# Tuning a minibinder against an E. coli glycosyltransferase

The surface this binder covers, on an Escherichia coli glycosyltransferase, is mostly loops with some flanking helix. It mixes charged side chains with exposed proline, leucine and aromatic rings. The 79-residue minibinder meets it mainly with its second and third helices and the loop between them.

Target sequence: NNNESSFGQTDKEILKLLFVGRLSEQKNLDDIIRISQLLRDKGIFFLWKVVGKGPLENTFKDLIREHNFQESIVMCGSSHDIENYYKWADITTLVSHYEGLPNVLLESISHRTPCVSYDCPTGPSEIIIHEKNGILVPQYDVNNFYQSLIRVKELNLKNDNIEKTLMKFSEKKVCDE

Starting binder: PELSPEIKEEIEELKAEPTQENLAKLYEIFAKIGEELGEDGQSDEQDIQLAELRREYRESKGEMSFEEFVRRVFEIFLQ

Backbone model:
């Protein structure tokens, strides 16, 4: 019995995390580092791809180097082919201080990739449905975030047609109420 | 983008008590602005200033109180 996928030699052992967004203070890049430290302390292998650009690019690059995450946190720059990043990821992550309507969560779920997000003002609580398309984490609770990453991976939601949970956000479905 | 006088006044009132609760209310104000305008409510310069302040707070190892940190966050958002 082959316990690995036929297309990846260690996919089960590596947690594939995705951030997509502007590299701004709003996005709270510090918590990507804090969560990564906890993952490393727990012996969890991960690759966190960070797609986007912004004013804190150099600051974040320095933090990655300072904490020796160069092999685990990869700054990918902007991408015209974001669909492939969502499909690659086990989980799309959001740790923002605040959001308006976080389109990254909608886009991720539409590509069948579940989300783990802080319950920040505003928007994530309107999109995430507990253990159906992701997990909503009390804001700044880094330990709960770590636990939620593991739980979402265990639930294997990518096979559950989670894009169906977005029906209320289509132009027609929003008006059905 | 220039904050309206009404919003600036609300933020000034929250700053008078720089608690975690009022910081969350500040974030709610900017979440609403971002939702209504479809864009980030902070400038690149504000982002850099906030990042520097957070580093200063962290490196102060408690010498900068949380109250002082939050007050300075408010000051940056008001620029």
């Amino acid at each position: 019995n082959n316990n690995e996928s036929s297309f990846g030699q260690t996919d089960k052992e590596i947690l594939k995390l995705l951030f997509v967004g502007r590299l701004s203070e709003q996005k709270n890049l510090d918590d990507i580092i804090r969560i990564s430290q906890l993952l490393r302390d727990k012996g969890i292998f991960f690759l966190w791809k960070v797609v986007g650009k912004g004013p804190l690019e150099n600051t974040f690059k320095d933090l990655i180097r300072e904490h020796n995450f160069q092999e685990s946190i990869v700054m990918c720059g902007s991408s015209h082919d974001i669909e492939n990043y969502y499909k690659w990821a086990d989980i799309t992550t959001l740790v923002s201080h605040y959001e308006g309507l976080p389109n990254v969560l909608l886009e991720s779920i539409s590509h069948r990739t579940p989300c783990v997000s802080y319950d920040c003002p505003t928007g994530p609580s309107e999109i995430i449905i507990h253990e159906k398309n992701g997990i909503l984490v009390p804001q700044y609770d880094v330990n709960n975030f770590y636990q939620s990453l593991i739980r979402v991976k265990e639930l294997n939601l990518k096979n559950d047609n989670i894009e169906k949970t977005l029906m209320k956000f289509s132009e027609k479905k929003v008006c059905d109420e | 983008p220039e904050l309206s006088p009404e919003i600036k006044e609300e933020i000034e009132e929250l700053k008078a008590e720089p608690t975690q609760e009022n910081l969350a209310k500040l974030y709610e104000i900017f979440a609403k602005i971002g939702e209504e305008l479809g864009e980030d409510g902070q400038s690149d310069e504000q982002d850099i200033q906030l990042a520097e302040l957070r580093r200063e707070y962290r490196e102060s190892k408690g010498e900068m109180s949380f109250e002082e940190f939050v007050r300075r966050v408010f000051e940056i958002f008001l620029q």

All structures here, and all verdicts on binding, come from computation rather than measurement. Each design mutates the baseline, the best binder so far.

## 1. What does E63A do?

The binder's Glu63 sits in a loop with no lasting target contact. Predicted binding is unchanged with alanine, which also stays clear of the target. The starting binder remains the baseline.

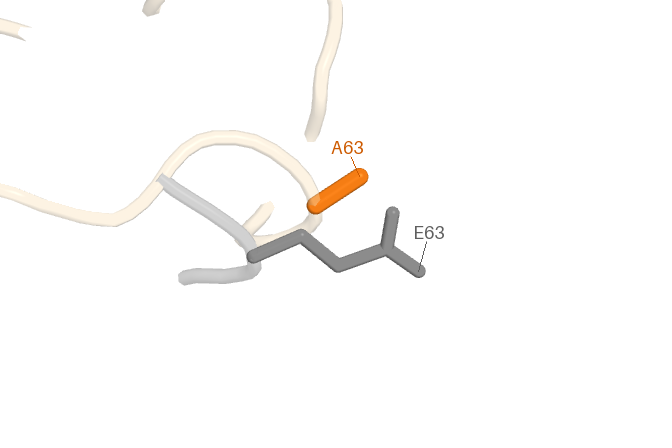
E63A, with the old side chain gray and the new one orange; target residues, blue in these close-ups, are too distant to appear here. The close-ups each come from a single predicted structure, whose polar contacts are dashed; the text follows the consensus of the predictions, so the two can differ.

## 2. How does F30M+D47N fare?

Phe30, on binder helix 2, rests against the target's Tyr98. Asp47, on helix 3, forms a salt bridge with Arg22, touches Ser24, Glu25 and Pro55, and hydrogen-bonds to the Glu25 backbone.

Predicted binding is improved, and both mutations enter the baseline. Met30 still meets Tyr98, while Asn47 loses the salt bridge, keeps the backbone bond and reaches Leu56. A neutral amide may sit more comfortably near acidic Glu25, but neither mutation can be credited alone.

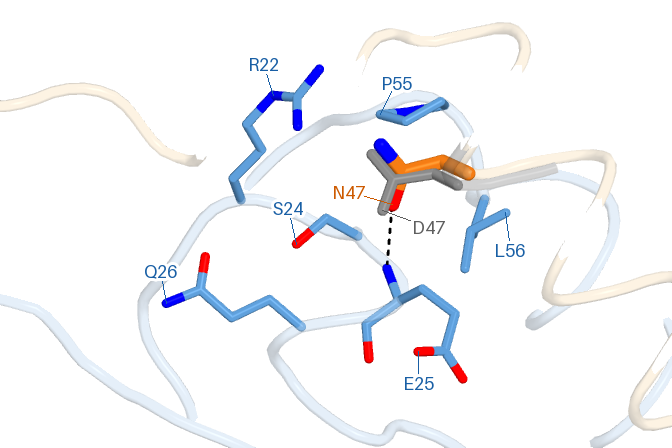
D47N among the target's Arg22, Ser24, Glu25, Pro55 and Leu56.

## 3. What happens with R54H?

Arg54, on binder helix 3, pairs with the target's Glu25 and hydrogen-bonds to His97. With histidine, predicted affinity falls. His54 leans on His97 but makes neither polar link, probably because it is shorter and mostly uncharged.

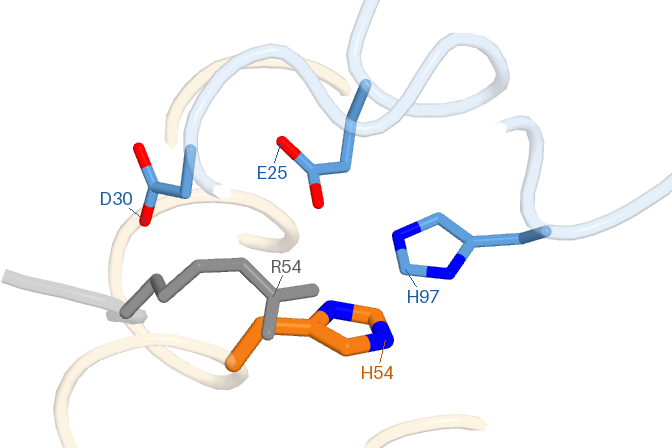
R54H beside the target's Glu25, Asp30 and His97.

## 4. What comes of E28K+L50I?

The binder's Glu28, on helix 2, touches the target's Pro121, and Leu50, on helix 3, lies against Glu25. Predicted binding is sharply reduced. Ile50 still meets Glu25, but Lys28 has no stable partner, and the binder's Ala31 and Glu35 leave Pro121 and Gly100. Helix 2 appears to loosen, though this pair alone cannot show which mutation is responsible.

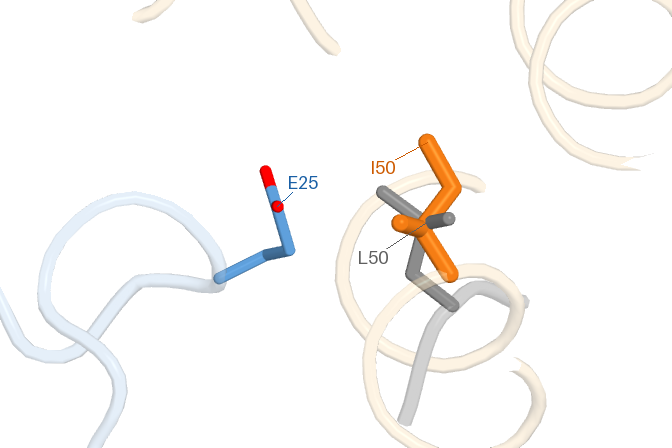
L50I next to the target's Glu25.

## 5. What is the effect of A51H?

Ala51, on binder helix 3, sits against the target's Leu56. Predicted affinity falls with histidine, even though the ring touches both Leu56 and Thr59. Meanwhile, the binder's Ala31 trades Pro121 for Tyr98, so the extra bulk may nudge the binder out of its fit.

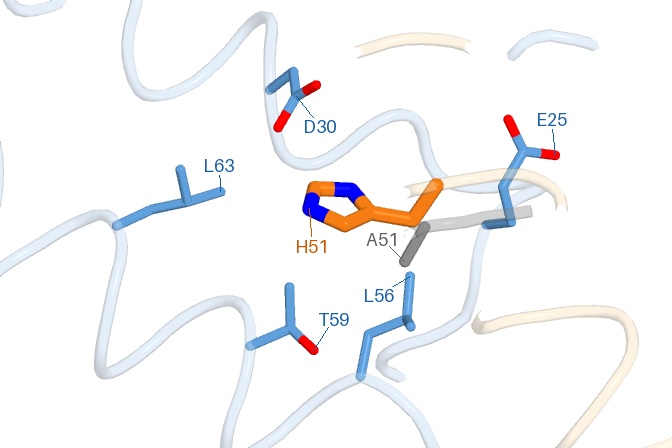
A51H near the target's Leu56, Thr59 and Leu63.

## 6. Where does E28R lead?

Here the binder's Glu28, which touches the target's Pro121, becomes arginine. Predicted binding is reduced. Arg28 keeps that contact, so the contacts offer no explanation, though the reversed charge could matter.

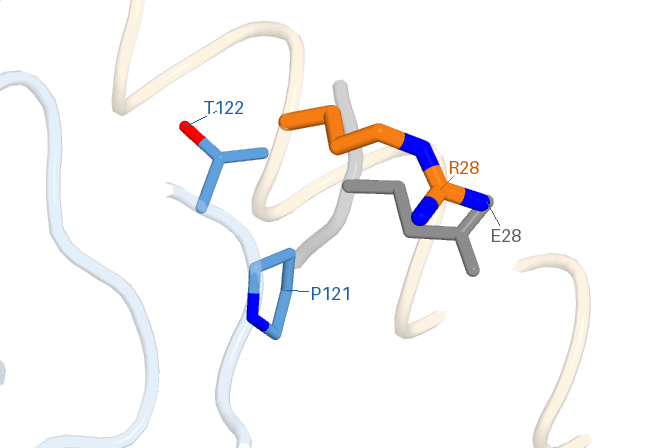
E28R by the target's Pro121 and Thr122.

## 7. What about M30R?

The binder's Met30 lies against the target's Tyr98. Predicted binding is essentially unchanged with arginine, and the baseline stays.

Arg30 finds no regular partner, and helix 2 loses contacts with His97 and Pro121. Helix 3 gains some, including a salt bridge from Arg55 to the target's Asp30, which may compensate.

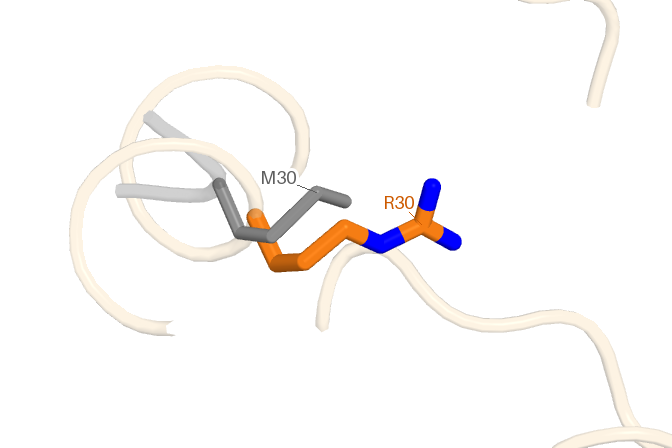
M30R, with the old binder overlaid on the new pose and no target residue near enough to draw.

## 8. How does D44L+L50N turn out?

On binder helix 3, Asp44 forms a salt bridge with the target's Arg22 and touches Pro55, while Leu50 meets Glu25. Predicted affinity falls steeply.

Leu44 and Asn50 still touch Pro55 and Glu25 respectively, but the salt bridge is gone, as are helix 2 contacts from Ala31 and Glu35. Leaving Arg22 without that partner is a plausible cost, although L50N may contribute too.

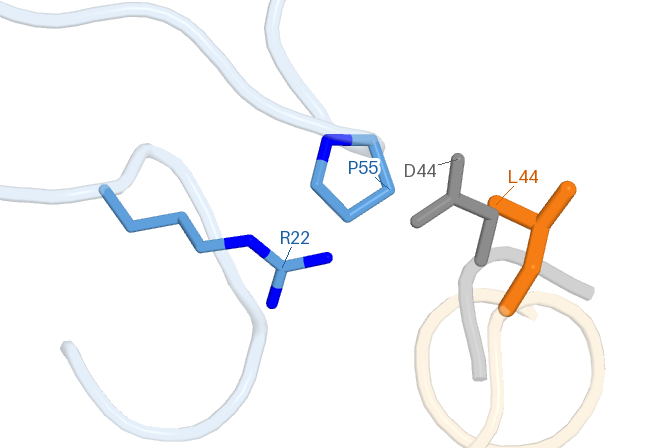
D44L beside the target's Arg22 and Pro55.

## 9. What does G34L do?

Gly34, on binder helix 2, only grazes the target's Gly100. With leucine, predicted binding is greatly reduced. The variant has no reliable pose, so its contacts cannot be read. One guess is that a branched, nonpolar side chain suits this polar spot poorly.

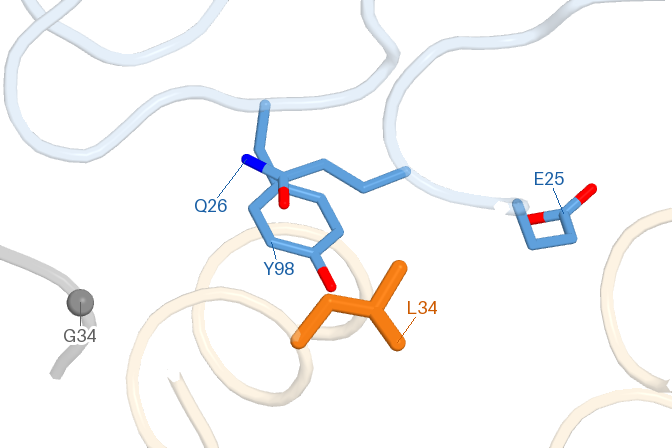
G34L overlaid on the earlier design's pose, near the target's Glu25, Gln26 and Tyr98.

## 10. How does E28L fare?

The binder's Glu28 rests on the target's Pro121, and leucine would offer that ring a nonpolar neighbor. Predicted affinity falls a long way. Leu28 does touch Pro121, but the binder's Ala31 and Glu35 lose their contacts. Glutamate seems to help seat helix 2 in a way that hydrophobic packing cannot replace.

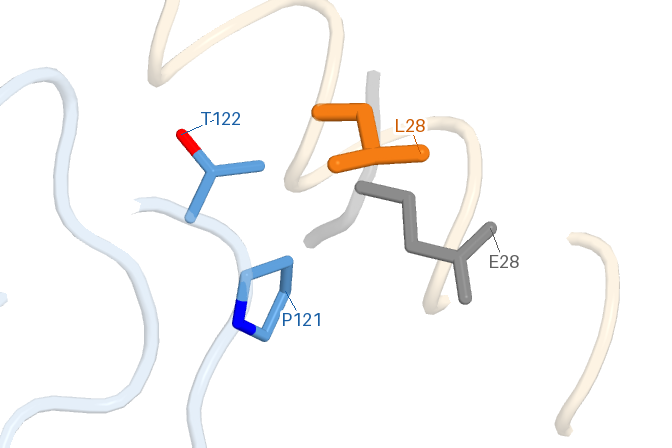
E28L against the target's Pro121 and Thr122.

## 11. What happens with E28K alone?

Lysine again replaces the binder's Glu28 at the target's Pro121, now with Leu50 intact. Predicted binding is reduced, though less than in design 4, suggesting that L50I adds a penalty there.

Lys28 touches Pro121, yet Ala31 and Glu35 again let go. Both basic and nonpolar replacements fare worse, which points to a preference for the acid, although it has no visible charge partner.

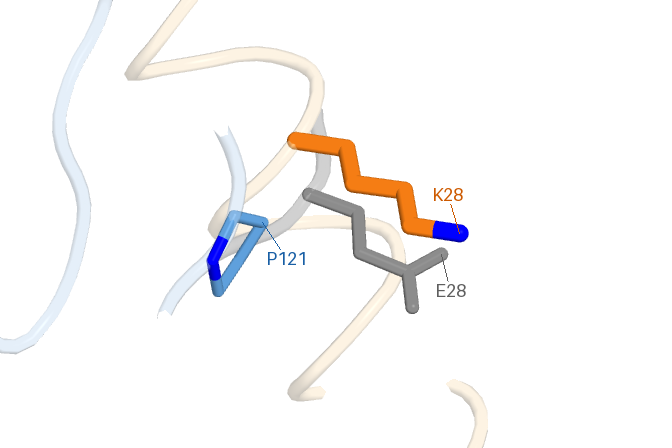
E28K next to the target's Pro121.

## 12. What comes of Q42L?

In the baseline, Gln42, in the loop between binder helices 2 and 3, just brushes the target's Arg22 and Tyr98. Predicted affinity rises with leucine, and Q42L is carried forward. Leu42 settles against Glu25, perhaps covering the nonpolar stem of that side chain.

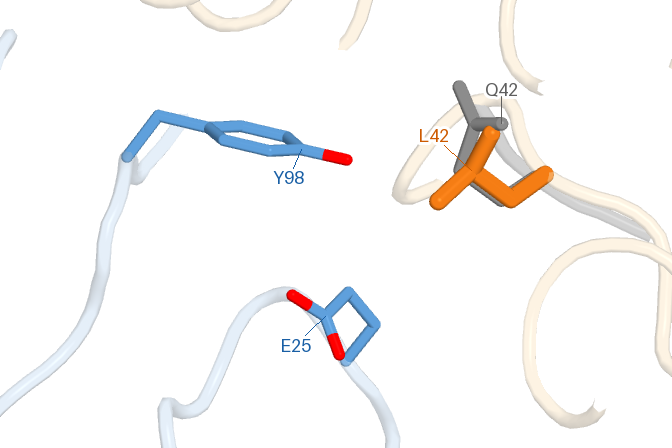
Q42L with the target's Glu25 and Tyr98.

## 13. What is the effect of E35K?

Glu35, on binder helix 2, lies over the target's Gly100. Predicted binding is unchanged by the charge reversal, so glutamate stays. Lys35 makes the same contact, which apparently depends little on charge.

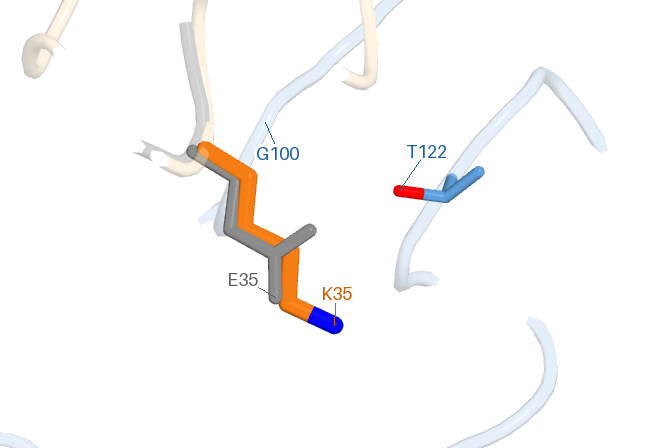
E35K near the target's Gly100 and Thr122.

## 14. Where does G34K lead?

The binder's Gly34, in only faint contact with the target's Gly100, now becomes lysine. Predicted binding is improved, and G34K joins the baseline.

Lys34 hydrogen-bonds to Gln26 and lies along both Gln26 and Gly100. The binder's loop adjusts: Asp40 leaves Gln26 and swaps a backbone hydrogen bond to Tyr98 for a side-chain one, while Leu42 leaves Glu25. Given the leucine result, the site seems to accept a larger residue if it is flexible and has a polar tip.

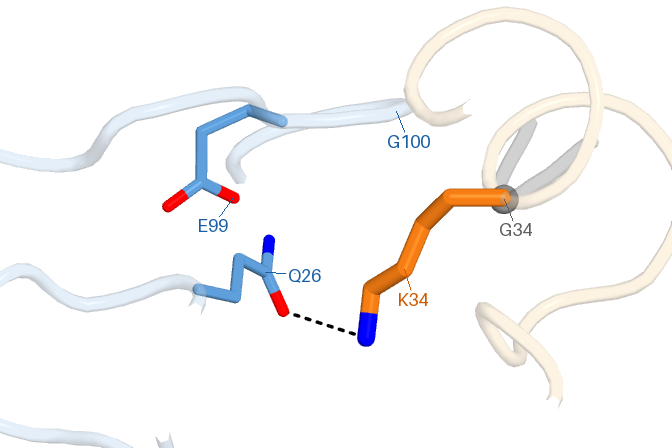
G34K among the target's Gln26, Glu99 and Gly100.

## 15. What about E35S?

Serine shortens the binder's Glu35 where it meets the target's Gly100. Predicted affinity holds steady, and the baseline is kept. Ser35 still touches Gly100, so length appears to matter as little as charge.

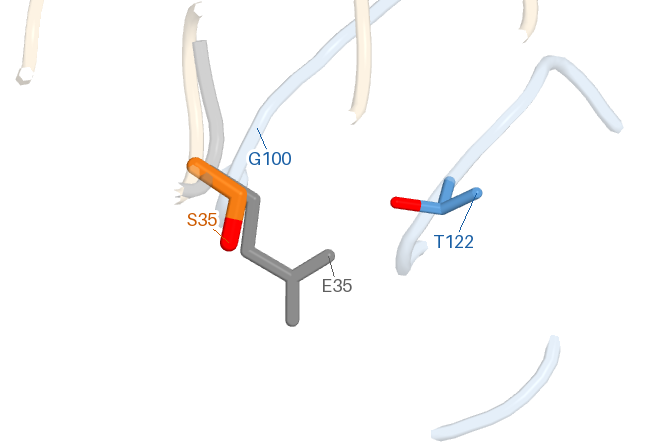
E35S by the target's Gly100 and Thr122.

## 16. How does R54Q turn out?

The binder's Arg54 lies along the target's Glu25, forms a salt bridge with it and hydrogen-bonds to His97. With glutamine, predicted binding is reduced.

Gln54 hydrogen-bonds to both partners, but the pose shifts and the binder's Lys34 loses its packing against Gln26 and Gly100. As with histidine, the missing charge and reach are the likely cause.

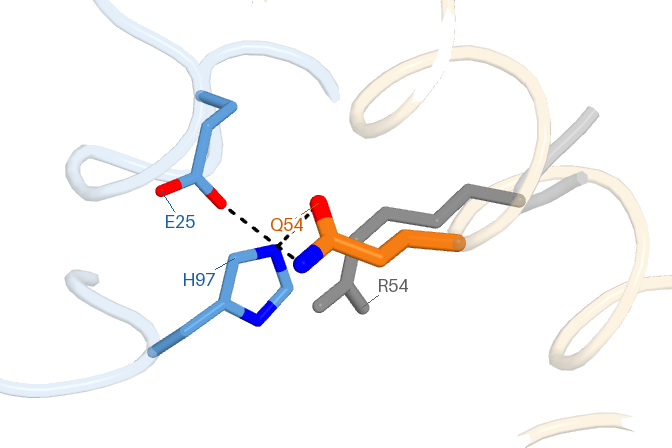
R54Q, with the old binder overlaid on the new pose, beside the target's Glu25 and His97.

## What this target wants from a binder

The best design is number 14, which carries F30M+G34K+Q42L+D47N. Its predicted binding is much improved over the start, and its interface is modelled with confidence.

Final binder: PELSPEIKEEIEELKAEPTQENLAKLYEIMAKIKEELGEDGLSDEQNIQLAELRREYRESKGEMSFEEFVRRVFEIFLQ

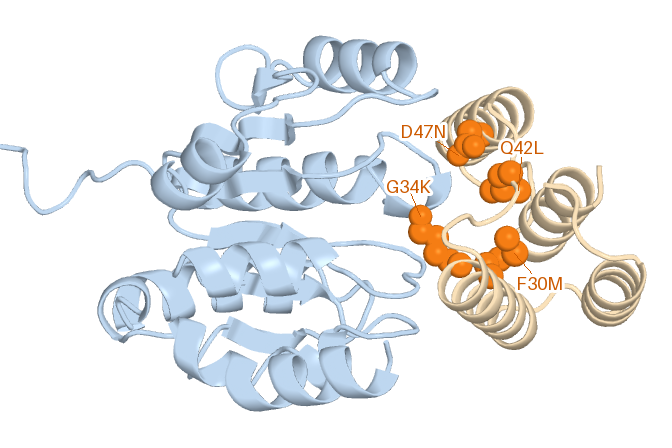
The final complex, with the target pale blue, the binder pale orange and side chains that differ from the start as orange spheres.

On binder helix 3, the predictions favor arginine at 54 for the target's Glu25 and His97, and a small residue at 51 against Leu56. They also support keeping Asp44 opposite Arg22 and Leu50 against Glu25, and adopting Asn47 together with Met30, though these mutations were made in pairs. Arg58 adds an untested salt bridge to the target's Asp30.

On helix 2, they favor glutamate at 28 beside Pro121 and lysine at 34 reaching Gln26. Tyr27 and the loop's Asp40, neither of them varied, sit against the target's Tyr98. Leucine is preferred to glutamine at 42, although its Glu25 contact does not persist. Positions 30, 35 and 63 tolerate the single mutations tried.

The changes to avoid, by these predictions, are basic or nonpolar residues at 28, leucine at 34, histidine at 51, and shorter, neutral substitutes for Arg54.